# Swaps in a minibinder against a Salinispora pentapeptide repeat protein

The target was a pentapeptide repeat protein from Salinispora.

Target sequence: MSTDSFRRQLVLALGRSTPAFHSPRAARPGRLRHLIDALSRRTPAFASQQTVDLSSADLHQDDSRTADLRKSDLAGVELNNRDLRETDLAGVNLARANFAGVDLTGANLAGVDLRGADLTDVDLTGANLAGVDLRGADLTDVNLTGALLIGADLTGVDLAGVNLAGVDLRGVNLTGVDLTSADLREANLDRANLTGVNLREANLYGAVLTSTTLAGARWDWATIWPPDRAAEIWFRSAEWPDQPGVYVVLPDAGGRIRPSVVV

Starting binder: SKEELIEVVFDILLRIYNVLKANGFSEERADKIMSELRSAAKKQMKDNPDDDNAKLLHKIKSKFSKILEDVIKEFDEMLKENS

All structures and effects on binding described here were predicted rather than measured, and are presumably reasonable guesses.

## Variant 1

The binder took three swaps: isoleucine 6 to valine, aspartate 31 to glutamine and serine 35 to histidine. In helix 1, Ile6 had rested against the target's Ala231, Trp234 and Phe235. In helix 2, Asp31 had touched target Gly245, while Ser35 had hydrogen-bonded to Glu239 beside Pro244.

The variant ranked worse than the starting design, which remained the running best. Val6 and His35 kept the old partners, and Gln31 moved to target Asp220 and Trp221, bonding to the latter's backbone. Binder Glu7 lost target Ala231, but the contacts gave no clear explanation.

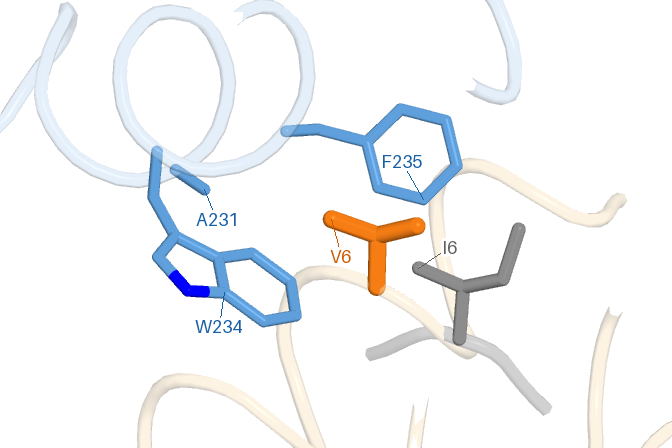
Isoleucine 6 to valine beside target Ala231, Trp234 and Phe235, with the old side chain gray, the new one orange and the target's residues blue. Dashes in these pictures mark polar contacts in a single prediction; the text goes by what most predictions agree on, which may be fewer bonds.

## Variant 2

A single swap changed binder aspartate 31 to asparagine, where the acid had lain against target Gly245.

This was predicted to stabilize the complex, and it became the running best. Asn31 still touched Gly245, and binder Glu27 no longer sat close to target Glu201. Shedding a negative charge near the target's acidic Glu201 and Asp220 probably eased repulsion without adding bulk.

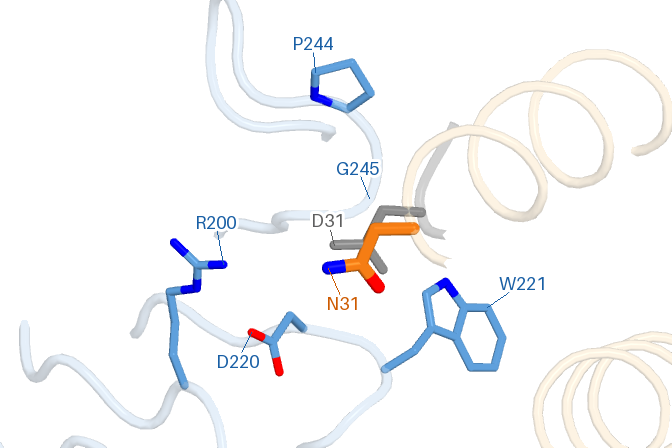
Aspartate 31 to asparagine, with target Arg200, Asp220, Trp221, Pro244 and Gly245.

## Variant 3

In binder helix 3, the swap was glutamate 69 to tyrosine. Glu69 had formed a salt bridge with target Arg7.

The variant came out behind in the prediction and was dropped. Tyr69 found no lasting partner, although binder Leu5 and Leu57 gained contact with target Phe21. The lost charge pair may have contributed, as may placing a bulky ring where it had nothing to cover.

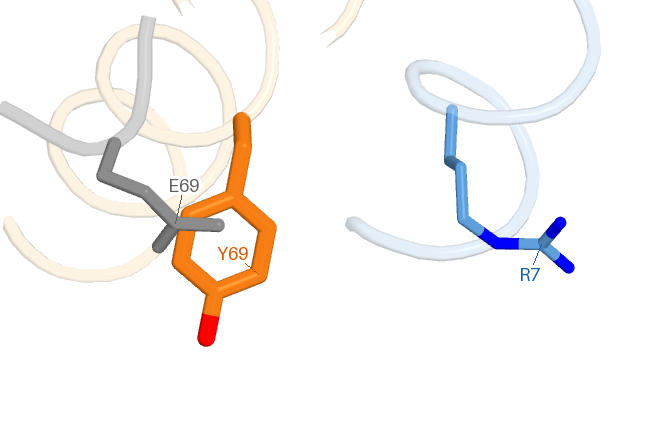
Glutamate 69 to tyrosine, with target Arg7.

## Variant 4

Two binder swaps came together, tyrosine 17 to leucine and asparagine 31 to leucine. Tyr17, in helix 1, had leaned on target Trp221, and Asn31 on Gly245.

The pair was predicted to be severely damaging and was discarded. The binder could no longer be placed reliably, so new contacts could not be read. Losing a ring beside Trp221 or putting a hydrophobic group near an acidic patch could each have been responsible.

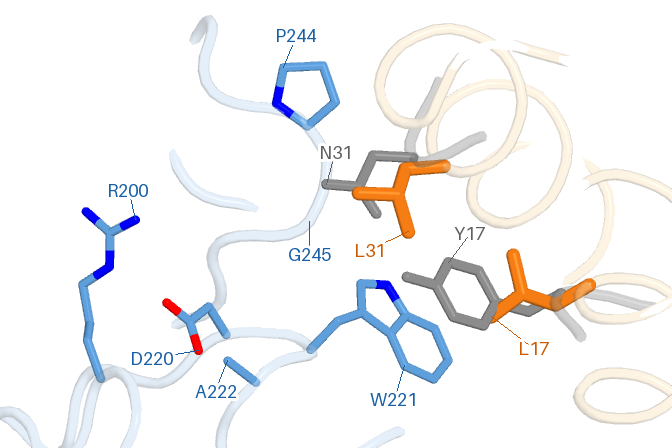
Asparagine 31 to leucine and tyrosine 17 to leucine, with target Arg200, Asp220, Trp221, Ala222, Pro244 and Gly245.

## Variant 5

Binder helix 1 received phenylalanine 10 to methionine and arginine 15 to tryptophan. Phe10 had nestled among target Trp221, Ala230, Ala231 and Trp234. Arg15 had bonded to the backbones of target Ala13 and Arg16, despite sharing the latter's charge.

This variant ranked far worse, leaving the running best unchanged. Its position on the target was uncertain. Methionine may have filled the aromatic pocket poorly, or tryptophan may have failed to replace arginine's hydrogen bonds.

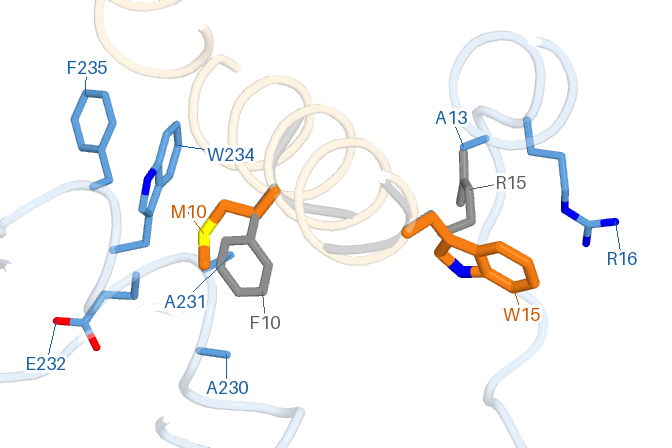
Arginine 15 to tryptophan and phenylalanine 10 to methionine, overlaid on the earlier design's pose, with target Ala13, Arg16, Ala230, Ala231, Glu232, Trp234 and Phe235.

## Variant 6

The binder swaps were phenylalanine 25 to leucine, glutamate 27 to aspartate and leucine 68 to glutamine. Phe25, in a loop, had touched target Phe6. Glu27, in helix 2, had sat near the like-charged target Asp220, and Leu68, in helix 3, against Leu10.

The set was predicted to be tolerated, without displacing the running best. Leu25 only grazed Phe6, and Asp27 faced another target acid, Glu201. Gln68 lay along target Leu10 and Leu14 and bonded to the Leu10 backbone, perhaps offsetting the lost ring contact.

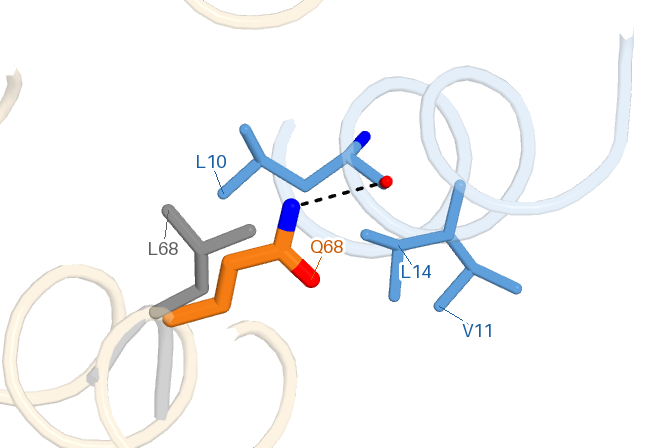
Leucine 68 to glutamine, with target Leu10, Val11 and Leu14.

## Variant 7

Next came binder methionine 34 to isoleucine and lysine 61 to serine. Met34 had reached from helix 2 to target Trp221, and Lys61 from helix 3 to the backbone of target Leu14.

Together they were predicted to destabilize the complex greatly, and neither was kept. No dependable binding arrangement emerged. Branched isoleucine may have fitted Trp221 less well than flexible methionine, though serine's shorter reach could not be ruled out.

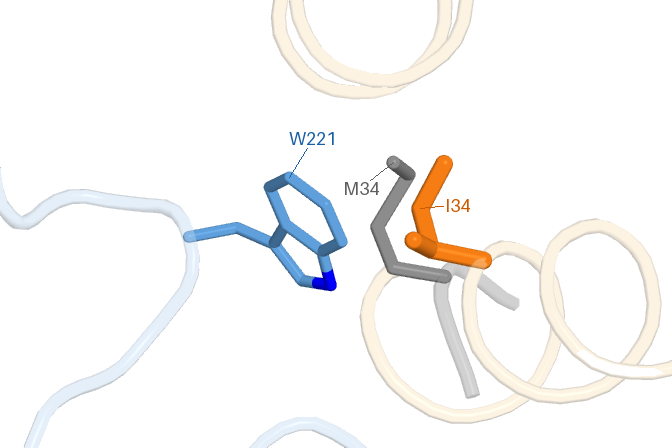
Methionine 34 to isoleucine, with target Trp221.

## Variant 8

The lone swap was isoleucine 72 to lysine in binder helix 3. Ile72 had covered target Phe6, Arg7 and Leu10.

The ranking hardly moved, and the running best stood. Lys72 kept Arg7 and Leu10 but gave up Phe6 and brought positive charge near Arg7. That arginine's salt bridge passed from binder Glu69 to Asp76, a rearrangement that may have absorbed the cost.

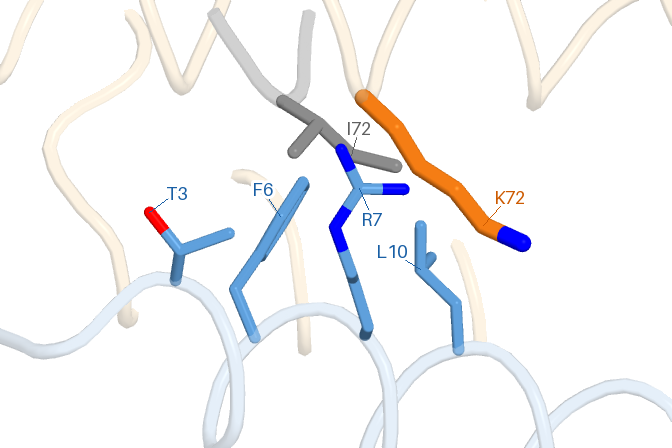
Isoleucine 72 to lysine, with target Thr3, Phe6, Arg7 and Leu10.

## Variant 9

This variant combined binder phenylalanine 10 to tyrosine with glutamate 27 to glutamine. Phe10 had occupied the pocket of target Trp221, Ala230, Ala231 and Trp234, while Glu27 had been close to Asp220.

The combination was predicted to boost binding and became the running best. Tyr10 retained all the pocket contacts, and Gln27 brushed target Asp220, Trp221 and Ala222. Relief of charge repulsion was a plausible reason, but the tyrosine's share could not be separated.

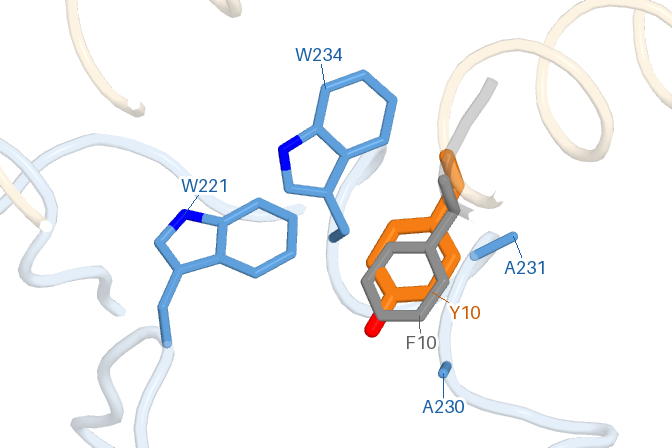
Phenylalanine 10 to tyrosine, with target Trp221, Ala230, Ala231 and Trp234.

## Variant 10

Each binder helix took one swap: valine 9 to isoleucine, arginine 38 to threonine and alanine 54 to glutamate. Val9 had just reached target Trp234. Arg38 had lain against target Trp234 and Tyr247, bonding to the backbones of Trp234 and Ser237. Ala54 had lacked a steady partner.

The trio came out ahead in the prediction and was carried forward as the running best. Ile9 settled against Trp234, Thr38 hydrogen-bonded to Trp234 and Tyr247, and Glu54 skimmed target Phe21. Binder Lys42 also gained contact with Trp234 and its backbone, and Leu5 with Phe21. A closer fit around Trp234 likely helped, though no swap was isolated.

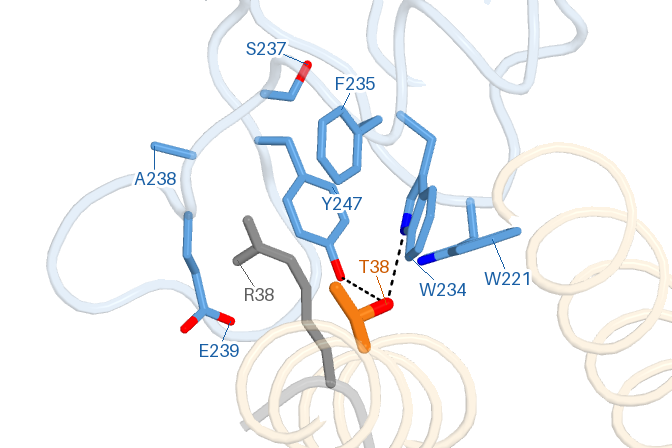
Arginine 38 to threonine, with target Trp221, Trp234, Phe235, Ser237, Ala238, Glu239 and Tyr247.

## Variant 11

The binder swaps were glutamate 4 to lysine, leucine 13 to asparagine and phenylalanine 64 to leucine. In helix 1, Glu4 had touched target Phe21, and Leu13 both Trp221 and Trp234. In helix 3, Phe64 had met target Leu14.

The variant ranked about level with the running best and was not kept. Lys4 and binder Val8 lost Phe21, Asn13 held only Trp221, and Leu64 stayed on Leu14. A new contact between binder Met45 and Trp234 may have compensated.

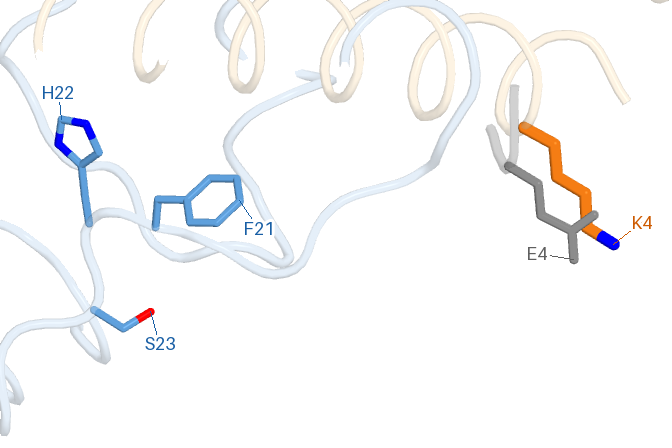
Glutamate 4 to lysine, with target Phe21, His22 and Ser23.

## Variant 12

Binder glutamate 7 to glutamine and valine 19 to isoleucine, both in helix 1, accompanied phenylalanine 64 to leucine. Glu7 had touched target Ala231; Val19, target Phe6, Gln9 and Leu10; and Phe64, target Leu14.

These swaps were predicted to be neutral, so the running best stayed. Gln7 loosened from Ala231, Ile19 and Leu64 kept their partners, and binder Ile16 reached target Leu10. Exchanging one hydrophobic side chain for another apparently preserved the fit.

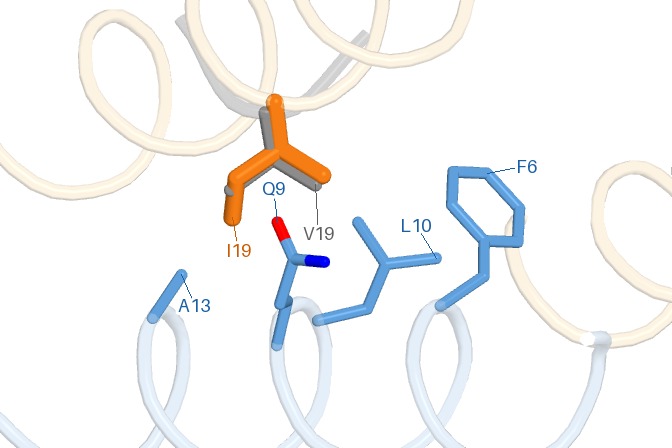
Valine 19 to isoleucine, with target Phe6, Gln9, Leu10 and Ala13.

## Variant 13

Binder helix 3 took phenylalanine 64 to histidine, leucine 68 to alanine and glutamate 69 to aspartate. Phe64 had rested on target Leu14, Leu68 on Leu10 and Leu14, and Glu69 had paired with Arg7.

The prediction was little changed, and the swaps were set aside. His64 and Ala68 made only faint contact, Asp69 lost the salt bridge, and binder helix 1 let go of target Phe21. Binder Arg15 and Ile16 gained target Arg16 and Leu14, respectively. The salt bridge thus seemed dispensable, so its loss alone probably did not explain variant 3.

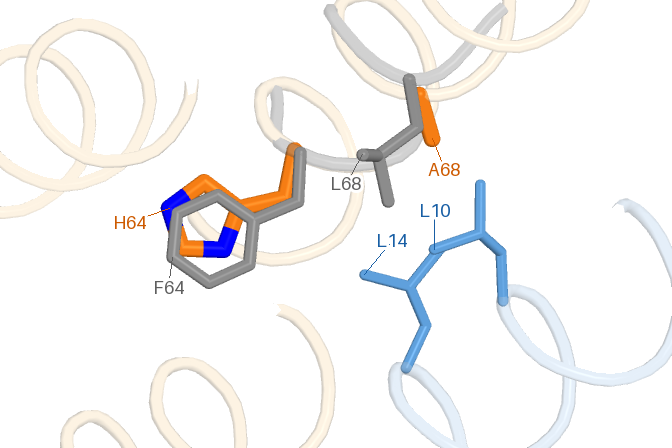
Leucine 68 to alanine and phenylalanine 64 to histidine, with target Leu10 and Leu14.

## Variant 14

This binder carried leucine 14 to lysine, glutamate 69 to aspartate and isoleucine 72 to valine. Its Leu14, in helix 1, had grazed target Trp221. Glu69 had paired with target Arg7, and Ile72 had covered Phe6, Arg7 and Leu10.

It ranked much the same as the running best and was not adopted. Lys14 lay along Trp221 and bonded to the backbones of target Trp221 and Thr223. That gain may have balanced Asp69 losing Arg7 and Val72 losing Leu10.

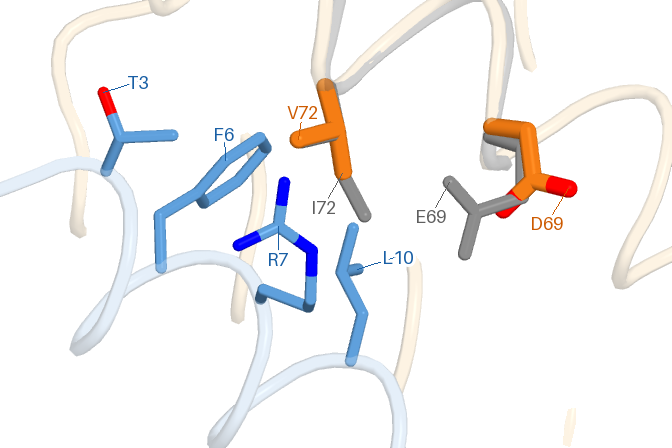
Isoleucine 72 to valine and glutamate 69 to aspartate, with target Thr3, Phe6, Arg7 and Leu10.

## Variant 15

The binder swaps were isoleucine 9 to valine, lysine 61 to glycine and aspartate 76 to glutamate. Ile9 had touched target Trp234, Lys61 had bonded to the backbones of target Leu14 and Gly15, and Asp76, in helix 3, to Thr3.

All three together were predicted to be tolerated but were not retained. The binder shifted, leaving target Phe21 with helix 1 while its Lys2 reached Phe235. Val9 still met Trp234, Gly61 had no stable partner, and Glu76 scarcely reached Thr3. Since Lys61 appeared expendable here, suspicion for variant 7 fell more on the swap at 34.

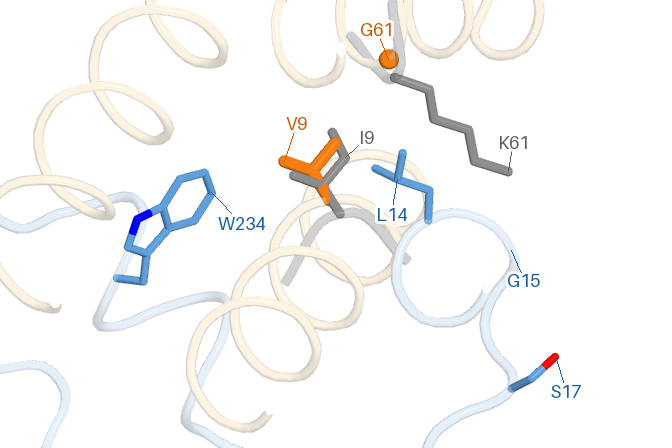
Lysine 61 to glycine and isoleucine 9 to valine, with target Leu14, Gly15, Ser17 and Trp234.

## Variant 16

Binder leucine 14 to lysine was paired with tyrosine 17 to histidine. Leu14 had lightly touched target Trp221, while Tyr17 had lain against it and bonded to its backbone.

The pair came out even in the prediction, leaving the running best in place. His17 kept the contact but lost the hydrogen bond, and Lys14 gained both with Trp221. The lysine may have taken over part of the tyrosine's role.

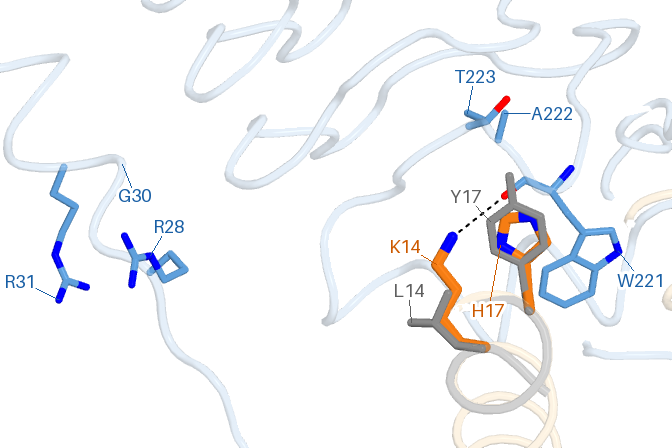
Tyrosine 17 to histidine and leucine 14 to lysine, with target Arg28, Gly30, Arg31, Trp221, Ala222 and Thr223.

## The resulting design

Variant 10 was the overall best. It ranked far better than the start, with a confidently predicted interface, and carried Ile9, Tyr10, Gln27, Asn31, Thr38 and Glu54 as its changes.

Final binder: SKEELIEVIYDILLRIYNVLKANGFSQERANKIMSELTSAAKKQMKDNPDDDNEKLLHKIKSKFSKILEDVIKEFDEMLKENS

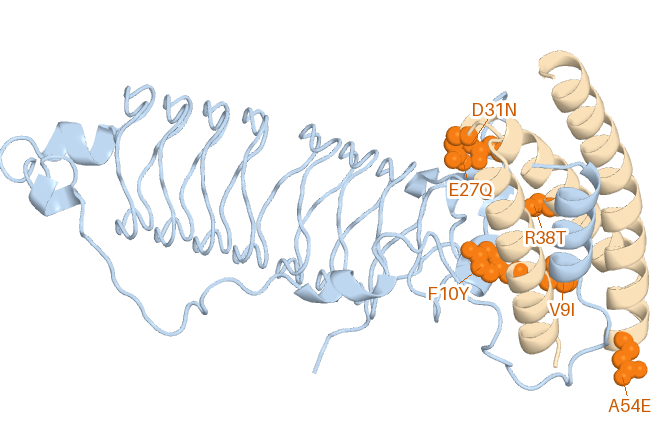
The final complex, with the target pale blue, the binder pale orange and the side chains that differ from the start as orange spheres.

## What the target wanted

The predictions favored close coverage of the target's Trp221 and Trp234, with an aromatic residue at binder position 10, a ring at 17, methionine at 34 and hydrophobic side chains at 6 and 9. Near the target's acidic Glu201 and Asp220, they favored neutral amides at binder positions 27 and 31, with only Asn31 tested alone. Threonine at 38 and lysine at 42 supplied hydrogen bonds around Trp234.

The target's Phe6, Leu10 and Leu14 formed a more forgiving patch, covered by hydrophobic binder residues 19, 25, 64, 68 and 72, where smaller or more polar replacements were often predicted to be tolerated. The contacts of binder Lys61 and Glu69, and those with target Phe21, appeared optional.

The predictions argued against tyrosine at binder position 69 and the combination of Val6, Gln31 and His35. They most strongly disfavored Leu17 with Leu31, Met10 with Trp15, and Ile34 with Ser61. Each of those pairs altered a residue touching target Trp221, suggesting that its neighbors needed the most care.